Researcher: This site mixes exposed hydrophobic side chains with acids, bases and open backbone, so a binder has to cover greasy surface without stranding polar groups. The target is a DinB-like domain-containing protein from Paenibacillus, and the binder is a nanobody, numbered sequentially rather than by an antibody scheme.

Target sequence: MENNRQIRSNIWNTVEDLSDMQINTRVEEGKWTIAQVLEHLYLMEKAITASMSRELNGGEIRPAEEKNFFLTLDRSRSVPAPAPLVPAEGFYTMNELKDKLGESRRTIEELLAGIPDEELAQRSFLHPVFGLMDLRQWLTFIGVHEQRHWGQIEELKMGLPPEE

Starting nanobody: QVQLQESGGGLVQAGGSLRLSCTVSGRTFRADAMGWFRQAAGKGREFVAAMFVNTGIAYHTDSVKGRFTISKDSAKNTMYLQMNSLKPEDTAVYYCAHIGITFRGGYETITINWGQGTQVTVSS

A model of the two together, with the target as the first chain:
């Protein structure tokens, strides 16, 4: 199974009944809009996929230790999104975001098609917080990251004013 | 704040089973996770298993996969860790954890609330 597919489906189920105006509504000063969260997911998956592609196309064999992938859950912290992954201000349509996220998911699925887990475990690249992570760990990270932001989207949705 | 109460630890022979329980009270959010960590004597606290509260999607560290299962009973506000095929290496204090996740200003803030711990001792 890919937990990632289920998590992405939950996100779409949560937002599919919202209008373009609703997903671009700023519910509270200092928070992203629902559209910005969706754009952030796209930027993250695209960036990780690009790094995976580089490692698969000539990266050195460099396994990572199987220890603390879930360290995001082992201590309290507050972490900003890295600058390249900060979603731009502005108006996003639902169709535009669906196309972006569909493309980024298709690209990573095509990249990984037919590659055994053992090969994914042999290559790695740095996470700025968690250090060296292999490609299997990065794939799991995408899901955990989207699961956390799905909760953020649900919270934002509850804060939307009544419309229409 | 969240309050956690663990139970179910004890002494068991290798190959045996235990079920740990963690009862949760206080306010939680949809992004929250619940989990189990353990600390063997002289070692740091390490991740065992966690699940996201609203979906039940679970993750286990490799050394316990196939032997330990995290689950919940939402009606009782209780999370469980079923531990089968126990080994002496599983001997540790086991901590229930609530992992709160909030977002503001482009920051993701993770707040962990710990239980008091319950001792699990596996004899050979």
């Amino acid at each position: 199974m890919e937990n990632n597919r289920q998590i992405r489906s939950n996100i779409w189920n949560t937002v599919e009944d919202l209008s373009d105006m609703q997903i671009n509504t700023r519910v509270e000063e200092g928070k992203w809009t629902i559209a910005q969260v969706l754009e952030h997911l796209y930027l993250m998956e695209k960036a990780i996929t690009a790094s995976m592609s580089r490692e698969l196309n000539g990266g050195e064999i460099r396994p990572a230790e199987e220890k603390n992938f879930f360290l995001t859950l082992d201590r309290s912290r507050s972490v900003p999104a890295p600058a390249p992954l900060v979603p731009a201000e502005g108006f996003y349509t639902m169709n535009e975001l669906k196309d972006k996220l569909g493309e980024s998911r298709r690209t990573i699925e095509e990249l990984l098609a037919g590659i055994p887990d053992e090969e994914l475990a042999q290559r790695s690249f740095l996470h700025p917080v968690f250090g060296l992570m292999d490609l299997r760990q990065w794939l799991t990270f995408i899901g955990v990251h989207e699961q956390r932001h799905w909760g953020q989207i649900e919270e934002l949705k509850m804060g939307l004013p009544p419309e229409e | 704040q969240v309050q956690l109460q663990e139970s179910g630890g004890g002494l068991v022979q290798a190959g045996g089973s235990l079920r740990l329980s963690c009862t949760v009270s206080g306010r939680t959010f949809r992004a929250d996770a619940m989990g189990w960590f353990r600390q063997a004597a002289g070692k740091g606290r390490e991740f065992v298993a966690a699940m996201f509260v609203n979906t039940g999607i679970a993750y286990h560290t490799d050394s316990v996969k196939g032997r330990f299962t995290i689950s919940k009973d939402s009606a009782k506000n209780t999370m469980y860790l079923q531990m089968n095929s126990l080994k002496p290496e599983d001997t540790a204090v086991y901590y229930c954890a609530h992992i709160g996740i909030t977002f503001r200003g482009g920051y993701e803030t993770i707040t962990i609330n710990w239980g008091q711990g319950t001792q699990v001792t596996v004899s050979s």

Modeller: All structures and binding effects here are computed, not measured. Each step mutates the reference, the best design so far. Mutated residues are the nanobody's, and the residues they touch are the target's.

Researcher: What do I57K in CDR2 and Y107L in CDR3 do?

Modeller: I57 rests on the target's N3 and I7, and Y107 on S78, V79 and P80. The predicted effect is strongly negative, and no reliable binding pose emerges. Lysine may be unwelcome beside hydrophobic I7, but the two mutations can't be separated.

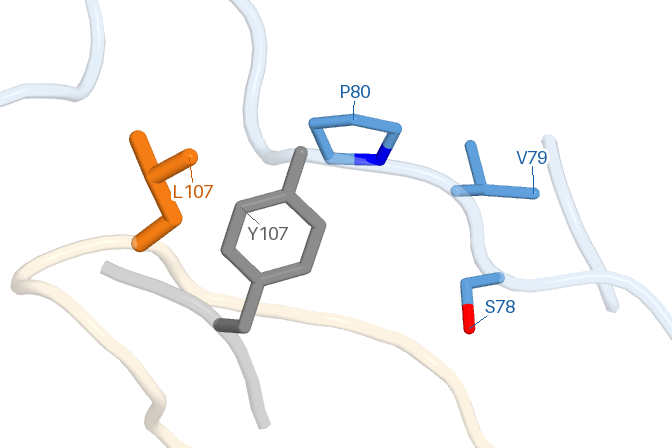
Y107L beside S78, V79 and P80, with the old side chain gray, the new one orange and target residues blue. In every panel, a dashed line is a polar contact in that particular model; the text counts only contacts that most of the models share.

Researcher: And I110D, in CDR3?

Modeller: I110 pairs its backbone with that of the target's R77. Predicted stability is about unchanged, so the reference stays. Aspartate forms a salt bridge with R148, but the R77 bond goes, perhaps an even trade.

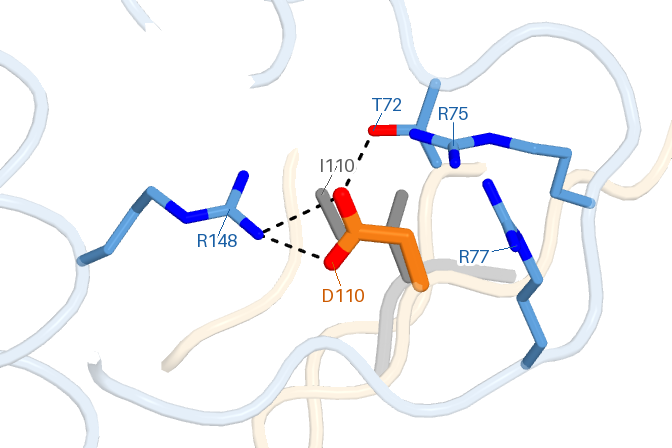
I110D with target residues T72, R75, R77 and R148.

Researcher: What about F103M with R104G, in the same loop?

Modeller: F103 lies against R148, H149 and Q152, while R104 makes a salt bridge with E28 and a hydrogen bond to the backbone of E29. The pair is expected to hurt. The pose is uncertain, though losing both a ring and a charge could plausibly loosen the loop.

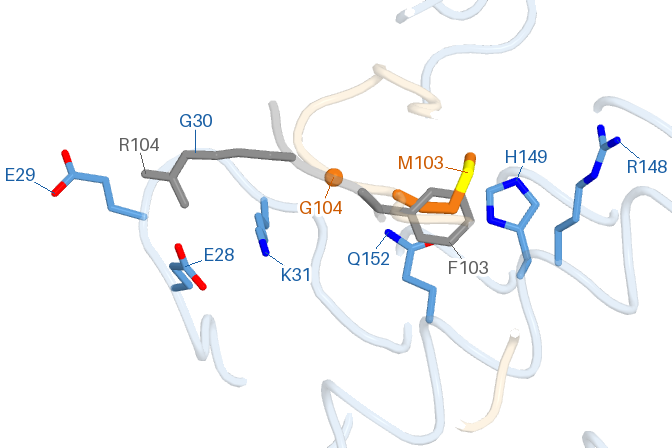
F103M and R104G near target residues E28, E29, R148, H149 and Q152.

Researcher: How does I110S compare?

Modeller: It replaces the same isoleucine, backbone-bonded to R77, and is expected neither to help nor to hurt. Serine touches L73 and hydrogen-bonds to its backbone, and the main chain now pairs with S76. This position seems to accept quite different side chains.

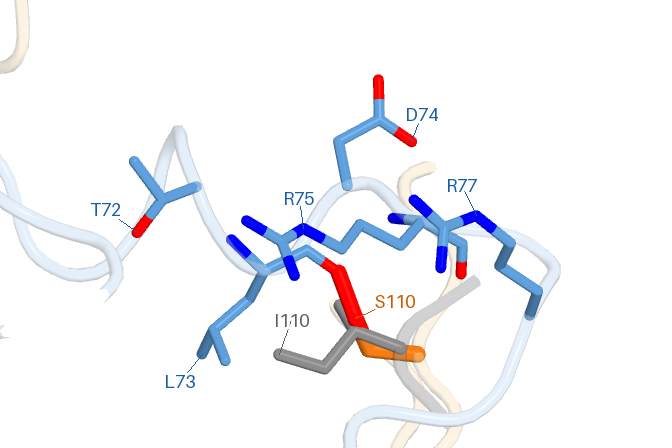
I110S among target residues T72, L73, R75 and R77.

Researcher: Suppose CDR3 takes I101F and F103R.

Modeller: Both original residues touch R148, and F103 also covers H149 and Q152. The combination is predicted to destabilize the complex. Without a trustworthy pose, I can only suggest crowding at 101 or repulsion between the new arginine and the target's R148.

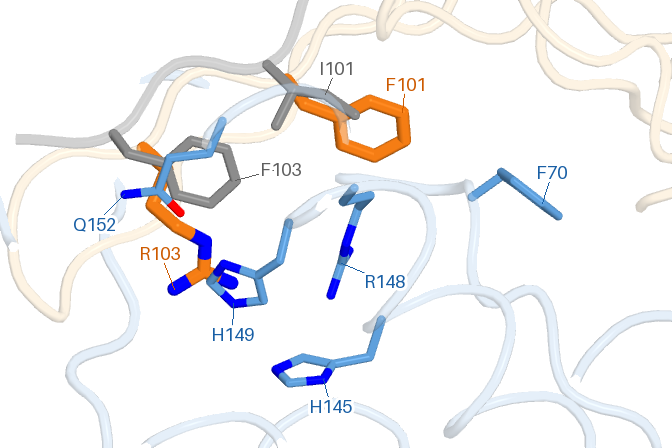
I101F and F103R around target residues R148, H149 and Q152.

Researcher: And F103Y with Y107D?

Modeller: F103 sits on R148, H149 and Q152, and Y107 spans S78 to P80. The predicted effect is neutral. Tyrosine keeps all three partners, aspartate keeps only P80, and the nanobody's G105 gains a backbone hydrogen bond to Q152. The ring at 107 appears dispensable here, which casts more suspicion on I57K in the first step.

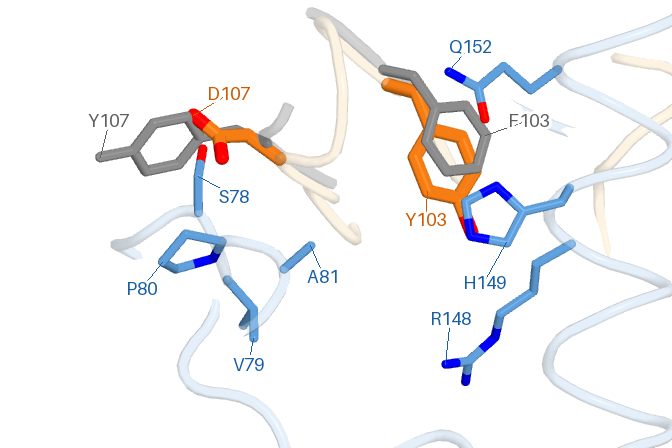
F103Y and Y107D with target residues S78 to A81, R148, H149 and Q152.

Researcher: What happens with T55S in CDR2?

Modeller: T55 leans on the target's W150. The mutation is predicted to stabilize the complex, and this design becomes the reference. Serine keeps that contact and adds a hydrogen bond to Q147, perhaps because its hydroxyl turns more freely without the methyl group. The nanobody's R30 also reaches E155, while its Y59 leaves T140.

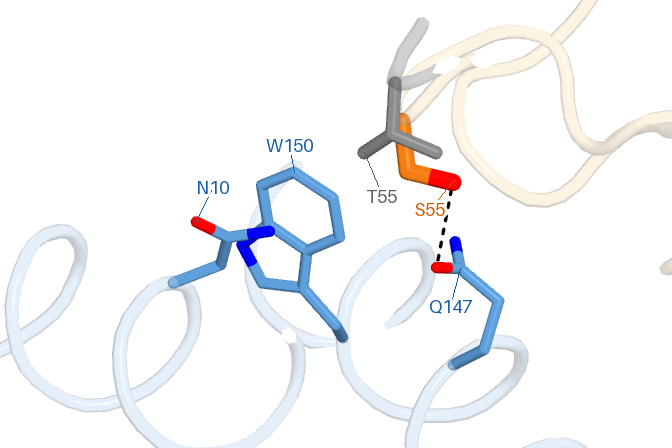
T55S beside target residues N10, Q147 and W150.

Researcher: Next door, N54W?

Modeller: N54 hydrogen-bonds to Q147 and E154 and touches W150. Here the predicted effect is negative. Tryptophan still meets W150 but makes neither hydrogen bond, so extra aromatic surface apparently can't replace the polar contacts.

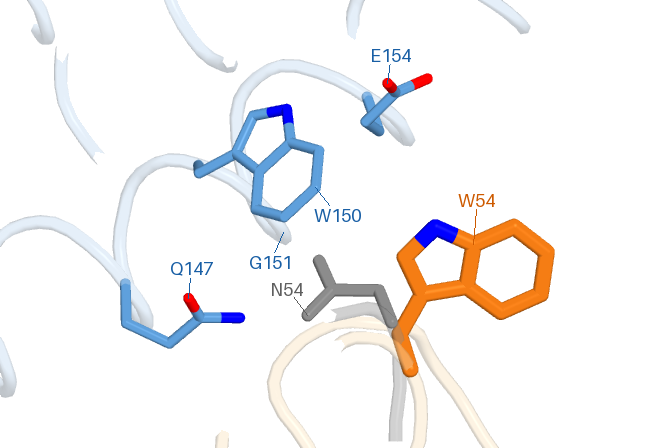
N54W facing target residues Q147, W150 and E154.

Researcher: What about N54R together with I101T?

Modeller: N54 has those same three partners, and I101 rests on R148. This pair is expected to help, and both mutations enter the reference. Arginine lies against W150 and forms a salt bridge with E154, while threonine only grazes R148. The nanobody's I57 and Y59 gain packing as CDR1 loses some. The charge pair is a likely contributor, but neither mutation is tested alone.

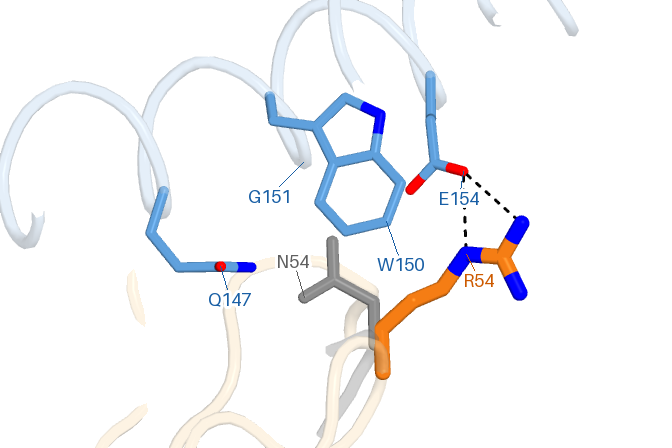
N54R with target residues Q147, W150, G151 and E154.

Researcher: Does I112V in CDR3 change anything?

Modeller: In this reference, I112 touches L71 and R75, and its backbone hydrogen-bonds to S76. No real change is predicted, and the reference stands. Valine keeps L71 and the S76 bond, suggesting that the lost packing on R75 counts for little.

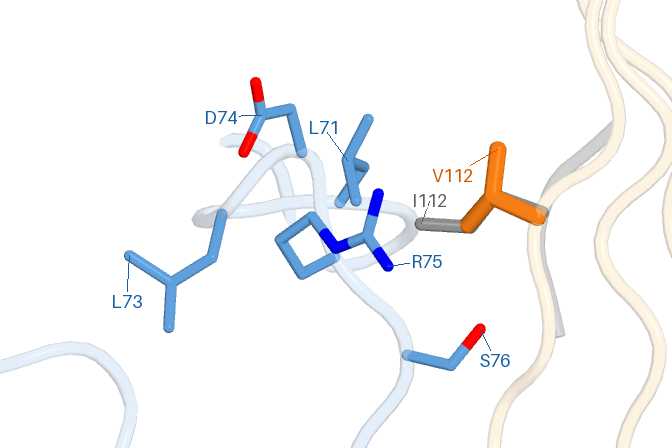
I112V near target residues L71, R75 and S76.

Researcher: How about Y59L in CDR2 with I99V in CDR3?

Modeller: Y59 covers F70, T140 and V144, and I99 also presses on F70. Together they are predicted to destabilize the complex severely, leaving no dependable pose. Both side chains shrink, which may leave the target's F70 poorly enclosed.

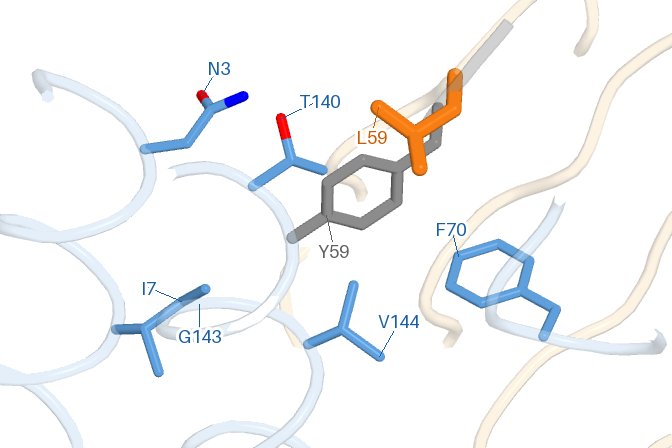
Y59L near target residues F70, T140 and V144.

Researcher: And E108L alone, in CDR3?

Modeller: E108 pairs its backbone with V79 and makes a salt bridge with R148. Leucine is expected to hurt. The backbone bond survives, but the salt bridge goes, as does the bond from the nanobody's R104 to E29. The target's R148 probably favors an acidic partner here.

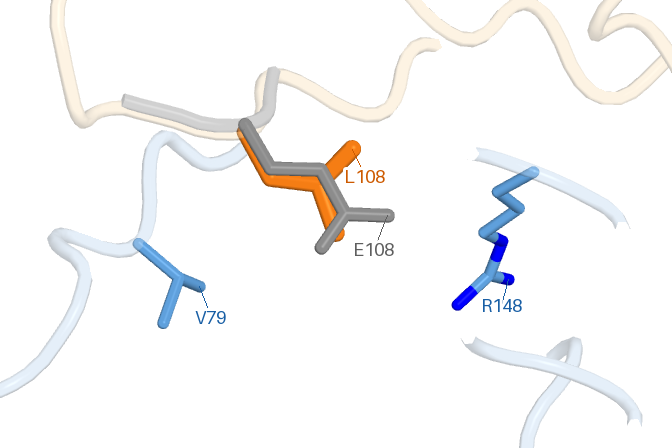
E108L with target residues V79 and R148.

Researcher: What comes of F103N with I112Y?

Modeller: F103 covers R148, H149 and Q152, while I112 touches L71 and R75 and bonds to S76. The predicted effect is negative. Asparagine loses R148. Tyrosine gives up S76 but adds packing on F70 and hydrogen bonds to the backbone of F70, L71 and T72. The nanobody's R104 also ends up near the like-charged K31. Losing the ring at 103 may outweigh the gains, though either mutation could be responsible.

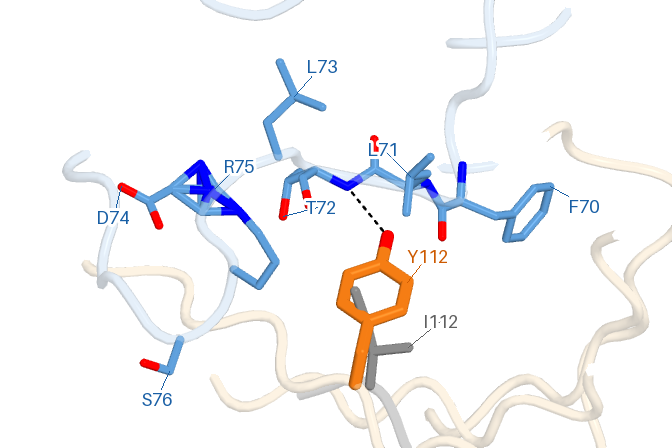
I112Y alongside target residues F70, L71, T72, R75 and S76.

Researcher: Consider S55G with Y107E.

Modeller: S55 hydrogen-bonds to Q147, and Y107 now touches just P80. The predicted effect is about nil, so neither is kept. Glycine only brushes W150, but the backbone of the nanobody's R54 takes over bonding to Q147, which may compensate. Glutamate lies along S78 and P80, again suggesting that 107 tolerates an acid.

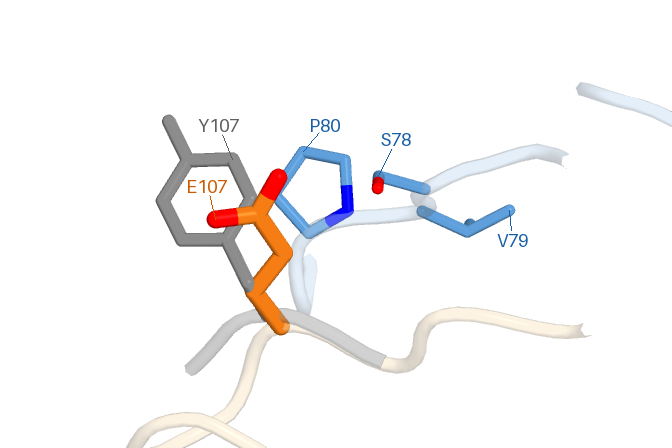
Y107E beside target residues S78, V79 and P80.

Researcher: What about F52Y in CDR2 with E108A?

Modeller: F52 sits among F70, V144, Q147 and R148, and E108 has its salt bridge with R148 and backbone bond with V79. The pair is predicted to destabilize the complex. Both positions lose R148 while keeping their other partners. That fits the E108L result, although the tyrosine's hydroxyl may also carry a cost.

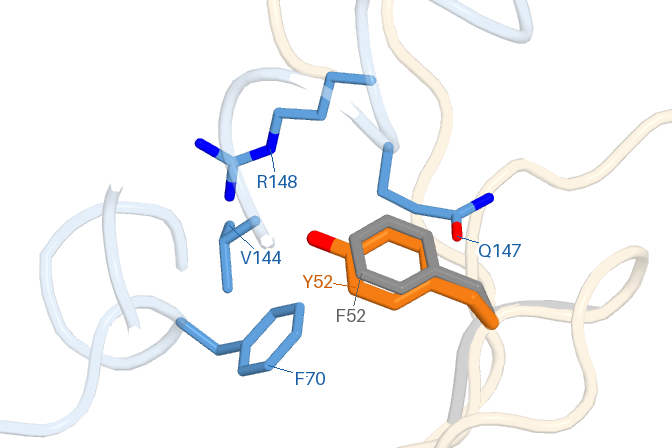
F52Y among target residues F70, V144, Q147 and R148.

Researcher: And F52T with R104L?

Modeller: F52 has those four partners, and R104 holds E28 and the backbone of E29. This is expected to hurt badly, and no convincing pose remains. Threonine probably can't fill the ring's space, and leucine can't pair with an acid, but their shares are unknown.

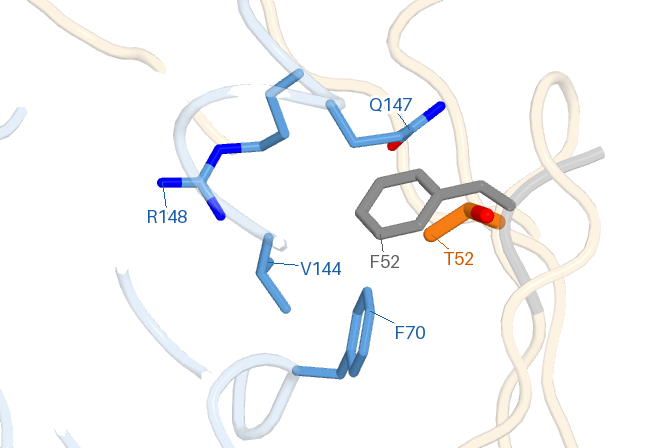
F52T with target residues F70, V144, Q147 and R148.

Researcher: What do M34V in CDR1 and I112D do?

Modeller: M34 has no lasting contact with the target. I112 touches L71 and R75 and bonds to S76. The predicted effect is positive, making this the new reference. Aspartate hydrogen-bonds to T72 and lies against R75, pairing with its backbone. The nanobody's T101 also gains a hydrogen bond to R148, and its F29 meets E155. A small polar residue may suit this spot, but V34, though it makes no steady contact either, could act by reshaping the nanobody.

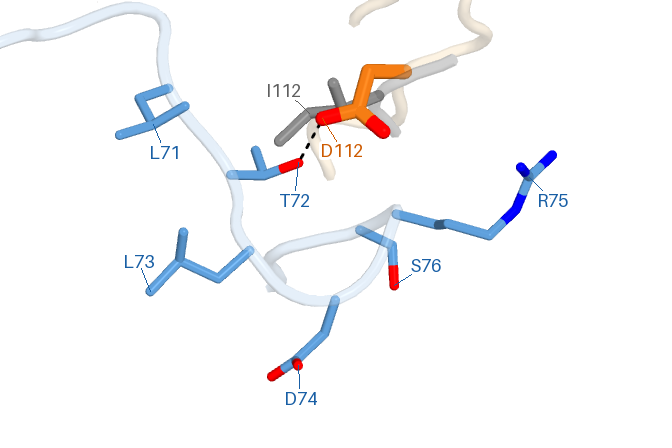
I112D near target residues L71, T72, R75 and S76.

Researcher: Which design comes out best overall?

Modeller: That one, carrying M34V, N54R, T55S, I101T and I112D. Its predicted gain over the start is large, and its interface is modelled with confidence.

Final nanobody: QVQLQESGGGLVQAGGSLRLSCTVSGRTFRADAVGWFRQAAGKGREFVAAMFVRSGIAYHTDSVKGRFTISKDSAKNTMYLQMNSLKPEDTAVYYCAHIGTTFRGGYETITDNWGQGTQVTVSS

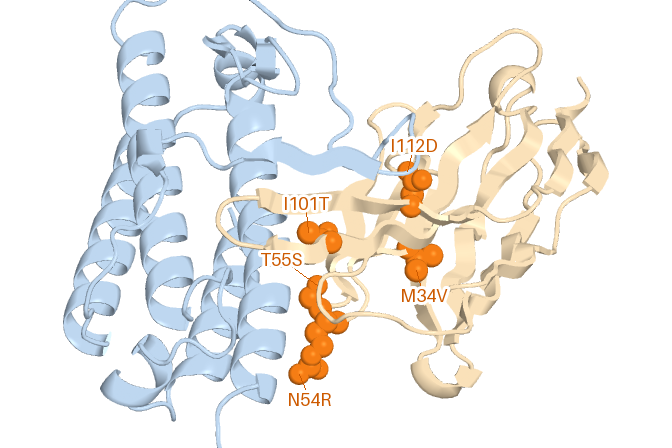
The whole final complex, with the target pale blue, the nanobody pale orange and side chains that differ from the start as orange spheres.

Researcher: So what does this target want from a binder?

Modeller: The predictions favor hydrophobic cover over the target's F70 and V144, supplied by the nanobody's F52, Y59 and I99, with I57 nearby on I7. They favor an acid at 108 and an aromatic ring at 103 against the target's R148, and arginines at 54 and 104 facing its E154 and E28. Serine suits 55, where it reaches Q147, and aspartate at 112 fits beside T72 and R75. CDR3 also pairs with the target's backbone from R75 to A81, where the side chains at 107 and 110 appear fairly free to vary.

The predictions argue against shrinking the residues around F70, removing the charges at 104 and 108, or putting tryptophan at 54. Only T55S, N54W and E108L shift the predicted outcome on their own, so the rest of this advice leans on paired mutations and is less certain.